Nanobody substitutions against a bacterial aspartate ammonia-lyase

Target, aspartate ammonia-lyase (possibly a single domain of it): MSGQDRKYMTQWSAQFFAAAELARRGYLVSLTLGNAPSADLIVQSPKGTRFTVDVKGQATKNFWLIQKREANPAAHFFILVYLPKSYDPPWYFIVPSDELMKKREEYARKIISRGRPYRDDLGGINWSTAHEYRDKWDCLPP

Starting nanobody: DVQLQESGGGLVQAGGSLRLSCAASGSISDIHIIGWWRQAPGKEREFVARIRNRTKKLLADSVKGRFTISIDSAENTLALQMNRLKPEDTAVYYCFALYRDLYWGQGTQVTVSS

Folding the sequences together gives this model.
Amino acid sequence: MSGQDRKYMTQWSAQFFAAAELARRGYLVSLTLGNAPSADLIVQSPKGTRFTVDVKGQATKNFWLIQKREANPAAHFFILVYLPKSYDPPWYFIVPSDELMKKREEYARKIISRGRPYRDDLGGINWSTAHEYRDKWDCLPP
Amino acid sequence: DVQLQESGGGLVQAGGSLRLSCAASGSISDIHIIGWWRQAPGKEREFVARIRNRTKKLLADSVKGRFTISIDSAENTLALQMNRLKPEDTAVYYCFALYRDLYWGQGTQVTVSS
């Protein structure tokens, strides 16, 4: 299996795991299957709040590549899914999109302040930054 | 559904203060995210501040240290205390809430003269 095939399967696995975990927690979830430009999941909370989710999956404890997105102030979230190669249960990092974009910008400012060139197409957040959001399911509308 | 009504806008000299309020028709404790955006003439809306899950505050860098966001549970209102106001803070300020759907108020004008 090529490295590209492995990344593809990791991303799909992450979407299925995130959807299943949301469903287990009482959320109504629809996968867009790539047919929506702004979201991987369309979600309704147990109390009826509607929001959207982008899912990012990776199999290593590395930097998270996160594309810059225009602000969606309240109705969009990221779920970052770490999939251990041991097949232990996934780790989930639940991050409101406005907070994620702010953390992404803070990373960029650190790189620039150190006199390094910054490539925004390779922007994102460090593993340690994402880890602060581990299992923060209370970030989502209840 | 939630109805939002802003108040407290007006004209103020640079360096002055204003306090905005946003009254909500439903209980604010049921609103997952509530906050403020602003729009100056001819510009796109700009994020100002919000509270998530009643306690998690986020403020835009342009207002951090000058503005404070809070919830008054007894009055069922969201407040924005604006200190050390600058002419560039001139805008219509909108209250917003994520409760089932995203709701917006009608806006209140803040004008800061030099």

The site includes a helix bearing target Asp98, Glu99, Lys102 and Arg109, the Ala71–Ala75 loop, the Gly48–Arg50 strand and the Cys139–Pro142 tail. Numbering is sequential along each chain, with no antibody scheme. All structures, and all gains or losses in binding, are computed rather than measured. Each round modifies the reference, meaning the best design so far.

Round 1. I33L+R50G. Binder Ile33 in CDR1 rests on target Ala74, and binder Arg50 in CDR2 forms salt bridges with target Asp98 and Glu99. Predicted affinity is far lower, with no reliable pose. Glycine cannot pair with those acids, which is the likely problem, although Leu33 may contribute.

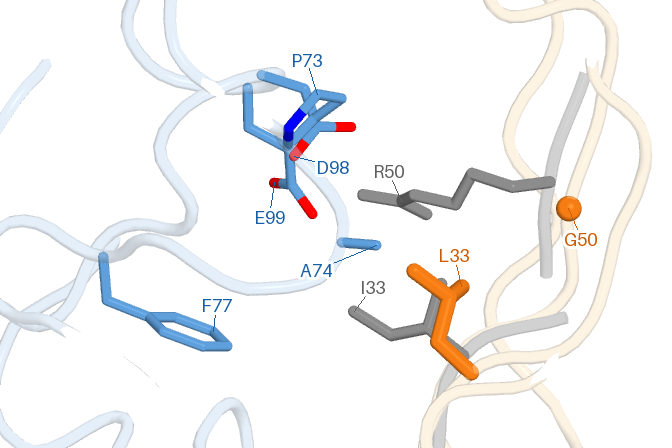
I33L+R50G near target Ala74, Asp98 and Glu99, with old side chains gray, new ones orange and target residues blue. Only one of the repeated predictions is pictured each time, with dashes for its possible hydrogen bonds; only those that persist from model to model count as bonds in the text.

Round 2. R50K+L59Y. The same arginine changes, along with binder Leu59 in CDR2, which only grazes target Lys102. Predicted affinity is about level, and the reference stays. Binder Lys50 keeps both salt bridges, and the Tyr59 backbone hydrogen-bonds to target Lys102. Positive charge at 50 probably matters more than which residue supplies it.

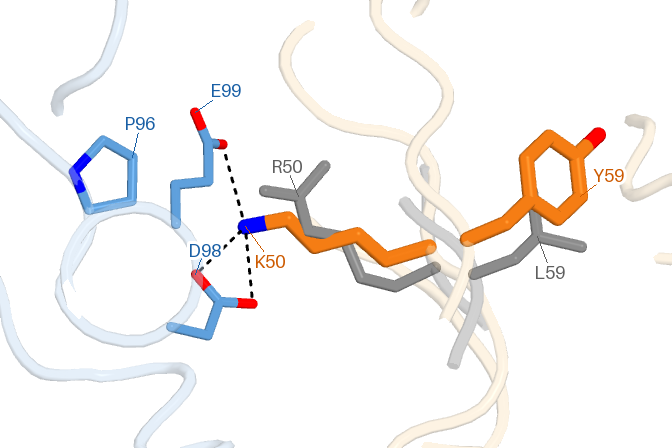
R50K+L59Y, with target Pro96, Asp98 and Glu99.

Round 3. L58S+L98I. Binder Leu58 in CDR2 lies against target Asp98 and Lys102, while binder Leu98 in CDR3 touches target Thr49, Ala74 and Ala75. The calculation strongly disfavors the pair and finds no dependable binding mode. Serine may be too small and polar to cover the helix, or isoleucine may fit the loop poorly.

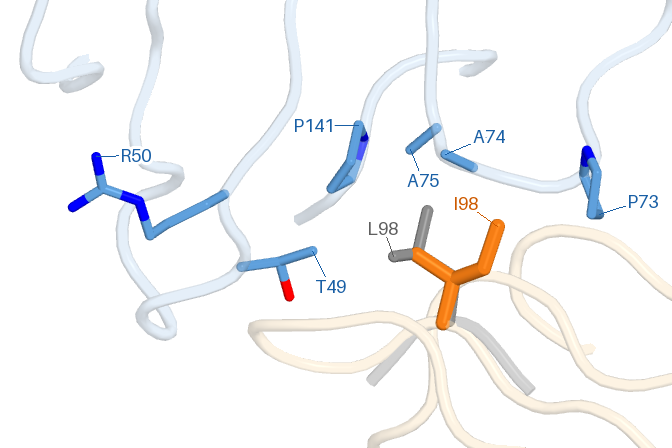
L98I near target Thr49, Ala74 and Ala75.

Round 4. R50P+R52Y. Binder Arg50 pairs with the two helix acids, and its CDR2 neighbor Arg52 bridges to target Glu99 while contacting Pro96 and Cys139. Predicted affinity is much lower, and the model cannot place the nanobody with confidence. Both charges facing the acidic patch are gone, and proline may also distort the binder's strand.

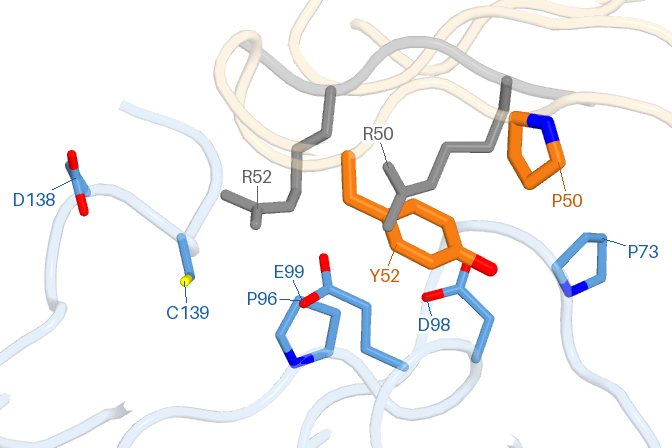
R50P+R52Y laid onto the earlier design's pose, near target Pro96, Asp98, Glu99 and Cys139.

Round 5. H32F+R100L. Binder His32 in CDR1 hydrogen-bonds to the target Cys139 backbone and touches Leu140, Pro141 and Pro142. Binder Arg100 in CDR3 contacts target Gly48, with main-chain hydrogen bonds to Thr49 and Arg50. Predicted affinity is higher, and this becomes the reference. Phe32 lies along target Cys139–Pro142, a largely nonpolar surface that plausibly suits a phenyl ring. Leu100 keeps the Gly48 and Arg50 contacts, while binder Tyr99 takes over the Thr49 bond. Either substitution could account for the gain.

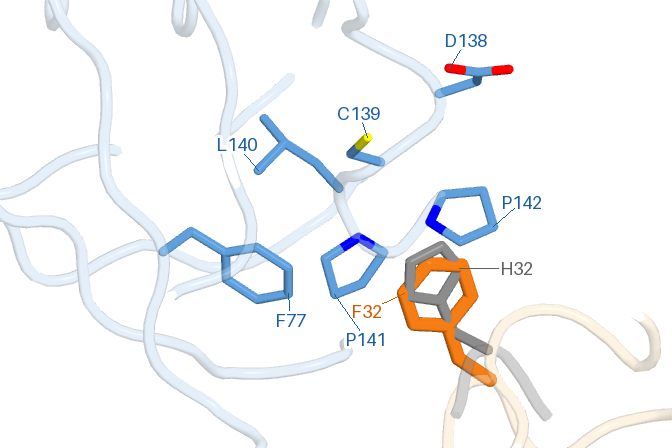
H32F beside target Phe77 and Cys139–Pro142.

Round 6. I33L+L100Q. Binder Ile33 touches target Ala74, and binder Leu100 meets the target strand at Gly48 and Arg50. The calculation disfavors the variant. Both new residues keep those contacts, though binder Phe32 loses target Cys139. Leu33 might nudge its neighbor, but the contacts offer no clear explanation.

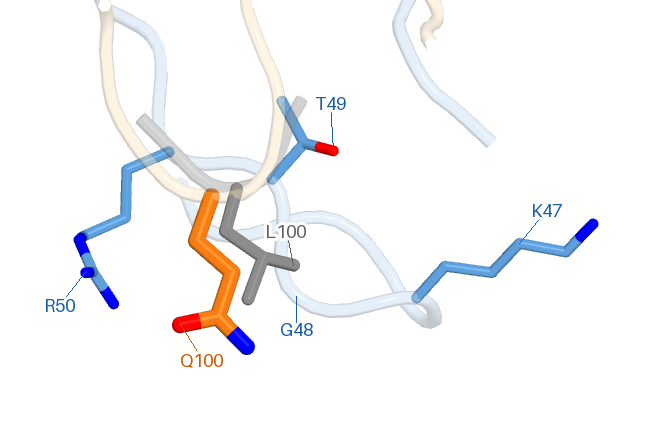
L100Q, with target Lys47, Gly48, Thr49 and Arg50.

Round 7. K57I+L100K. Binder Lys57 in CDR2 has no persistent target contact, and Leu100 still sits on target Gly48. This pair is favored by the calculation, and both substitutions carry forward. Ile57 makes no lasting contact either, Lys100 repeats the leucine's interactions, and binder Tyr99 loses its bond to target Thr49. Nothing here accounts for the improvement.

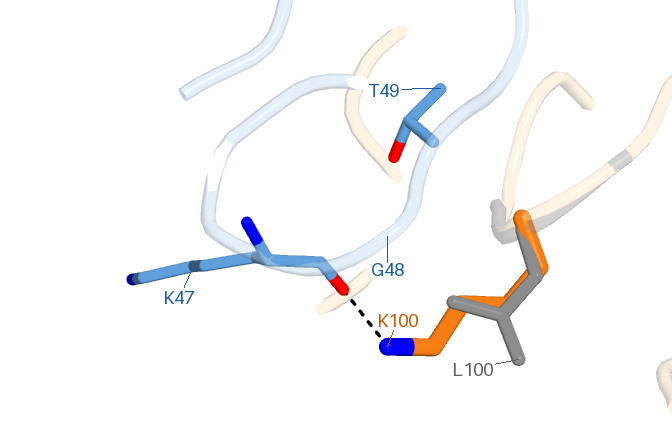
L100K beside target Lys47, Gly48 and Thr49.

Round 8. F32V+D101E. Binder Phe32 covers the target tail, and binder Asp101 in CDR3 forms a salt bridge with target Arg50. Predicted affinity comes out far lower. Glu101 preserves the bridge, whereas Val32 keeps target Pro141 and Pro142 and picks up Thr49 but gives up Cys139 and Leu140. The reduced coverage of the tail is the likelier cause.

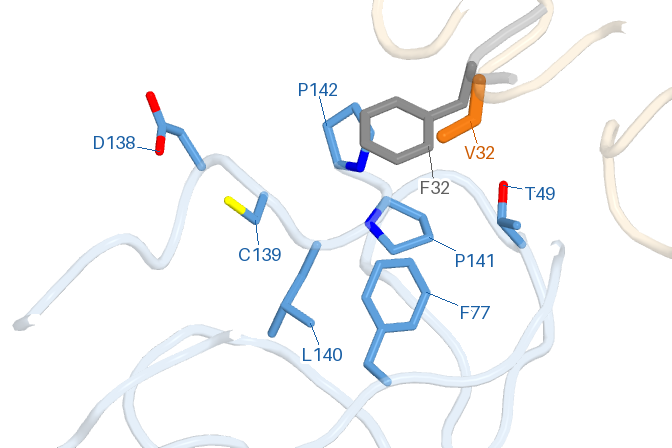
F32V, with target Thr49, Phe77 and Cys139–Pro142.

Round 9. F32D+R52Y. Binder Phe32 rests on the tail, while binder Arg52 touches target Pro96 and Cys139 and pairs with Glu99. The result is heavily disfavored by the calculation, and no credible pose emerges. Aspartate would put a charge against nonpolar residues and tyrosine cannot form the salt bridge, so either could be responsible.

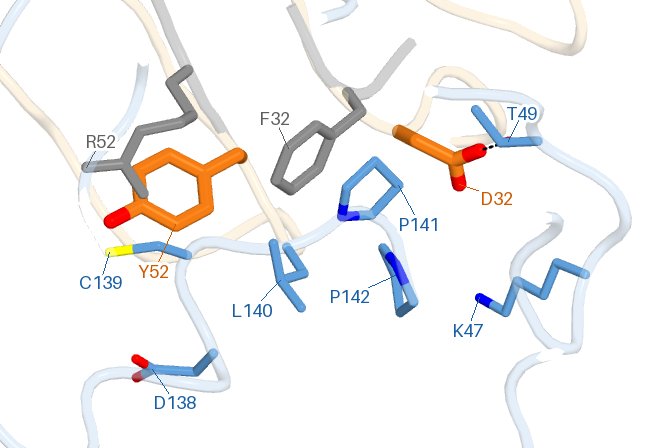
F32D+R52Y near target Asp138–Pro142.

Round 10. F96L+K100L. Binder Phe96, at the base of CDR3, contacts target Ala74, and binder Lys100 meets target Gly48 and Arg50. Predicted affinity is lower. Both leucines retain these contacts, leaving the cause unclear, though the smaller residue at 96 may cover the loop less well.

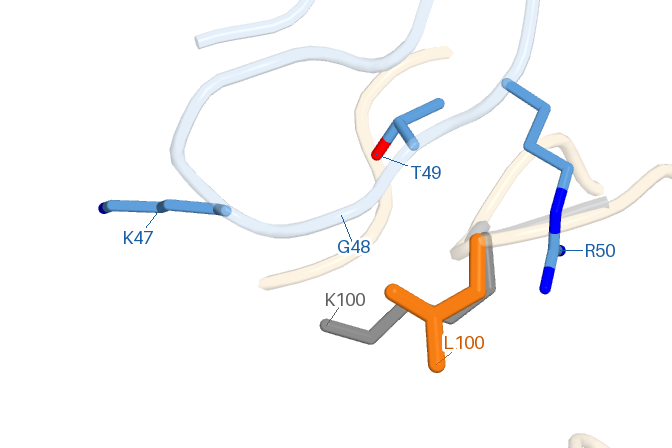
K100L, with target Lys47–Arg50.

Round 11. S29N+K100L. Binder Ser29 in CDR1 has no regular partner on the target, and Lys100 again lies along the strand. The calculation disfavors this combination. Asn29 finds no partner, and Leu100 keeps the lysine's contacts. Together with rounds 7 and 10, this suggests a preference for lysine over leucine at 100, although that swap is never made alone.

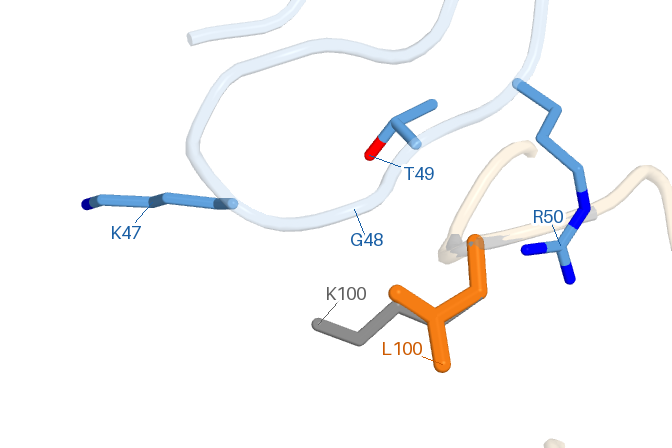
K100L next to target Gly48, Thr49 and Arg50.

Round 12. L58Q+L98M. In the current reference, binder Leu58 spans target Asp98, Glu99 and Lys102, and binder Leu98 touches target Thr49 and Ala75. Predicted affinity is much lower. Gln58 retains only target Asp98, and Met98 merely brushes the strand and loop. Despite some new contacts elsewhere, binder Arg50 loses its bridge to target Glu99. As in round 3, a polar residue at 58 may loosen the hold on the helix.

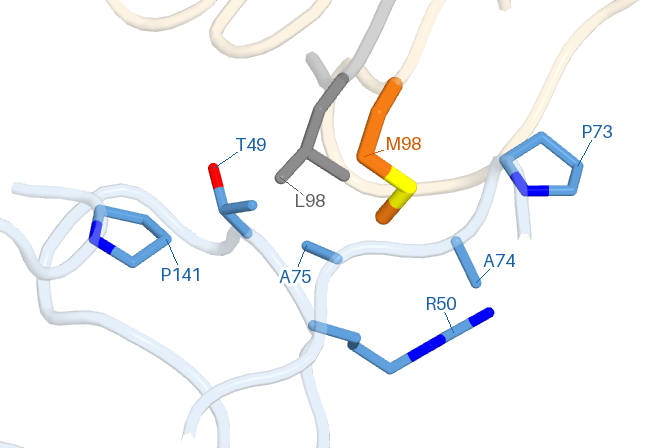
L98M among target Thr49, Arg50 and Pro73–Ala75.

Round 13. F32Y+L59H. Binder Phe32 lies on the tail, and the binder Leu59 backbone now hydrogen-bonds to target Lys102. The calculation disfavors the pair by a wide margin. Tyr32 adds hydrogen bonds to the target Cys139 and Leu140 backbone, while His59 loses the Lys102 bond. That loss, or the cost of stripping water from the hydroxyl, may outweigh the new bonds.

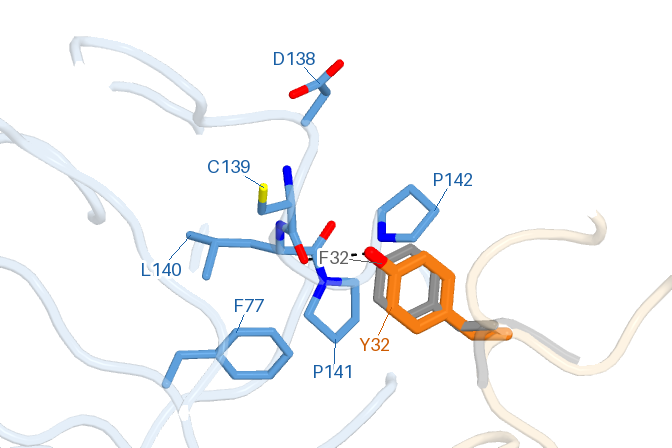
F32Y against target Phe77 and Asp138–Pro142.

Round 14. L59E+L98V. Binder Leu59 has its backbone bond to target Lys102, and binder Leu98 contacts target Thr49 and Ala75. Predicted affinity is higher, making this the new reference. Glu59 keeps the bond, and Val98 touches the target only lightly. Binder Phe96 moves from target Ala74 to Pro73, binder Leu102 joins it there, and Phe32 trades target Cys139 for Phe77. The smaller valine may let the loop settle differently, and glutamate may suit the nearby lysine, though no salt bridge appears.

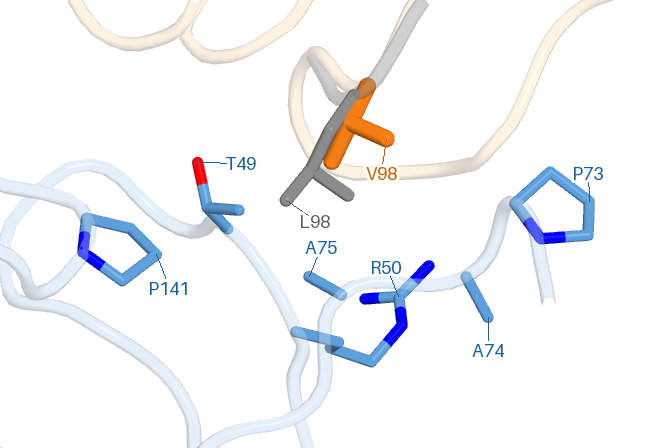
L98V near target Thr49, Pro73 and Ala75.

Round 15. N53K+D101S. Binder Asn53 in CDR2 skims target Asp138, and binder Asp101 pairs with target Arg50. Predicted affinity is essentially unchanged, so the reference stands. Lys53 hydrogen-bonds to the target Asp138 backbone and binder Tyr99 regains its bond to target Thr49, while Ser101 gives up the salt bridge. These effects may cancel, or each may be small.

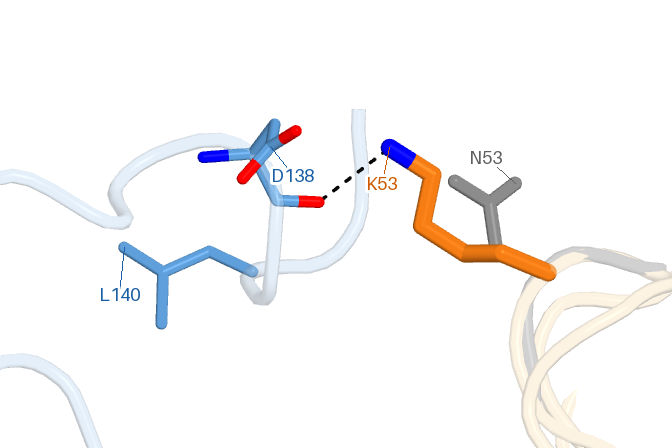
N53K, with target Asp138 and Leu140.

The best design is the one from round 14, carrying H32F+K57I+L59E+L98V+R100K. Its modelled interface is confident, and its predicted affinity is far higher than that of the starting nanobody.

Final sequence: DVQLQESGGGLVQAGGSLRLSCAASGSISDIFIIGWWRQAPGKEREFVARIRNRTKILEADSVKGRFTISIDSAENTLALQMNRLKPEDTAVYYCFAVYKDLYWGQGTQVTVSS

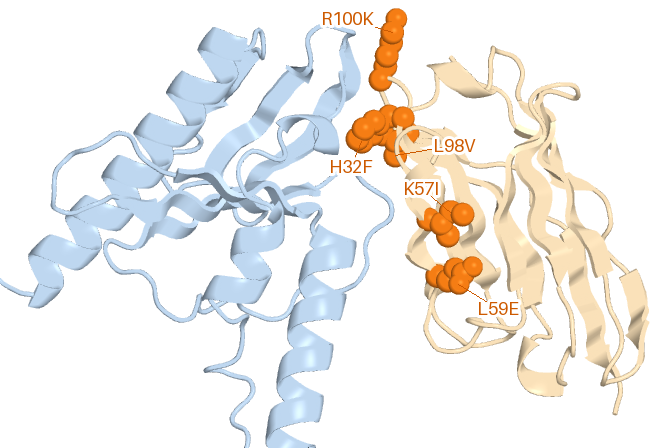
The final complex, with the target pale blue, the binder pale orange and side chains that differ from the start as orange spheres.

On the target helix, the predictions favor positive charge at binder 50 and 52 facing Asp98 and Glu99, with leucine at 58 lying alongside. Binder Glu59 and Asp61 sit by target Lys102, and Asp61 forms salt bridges to that lysine and to Arg109. On the target tail, they favor phenylalanine at binder 32. Around target Pro73, the preferred design gathers nonpolar Trp37, Phe96, Leu102 and Trp104, with a small valine at 98. At the target strand, binder 100 supplies a main-chain hydrogen bond, with lysine apparently preferred, while the Asp101 salt bridge may be replaceable.

The calculations argue against removing the charge at binder 50 or 52, making 58 polar, or placing a small, charged or hydroxyl-bearing residue at 32. Since every substitution comes with a partner, these preferences remain inferences.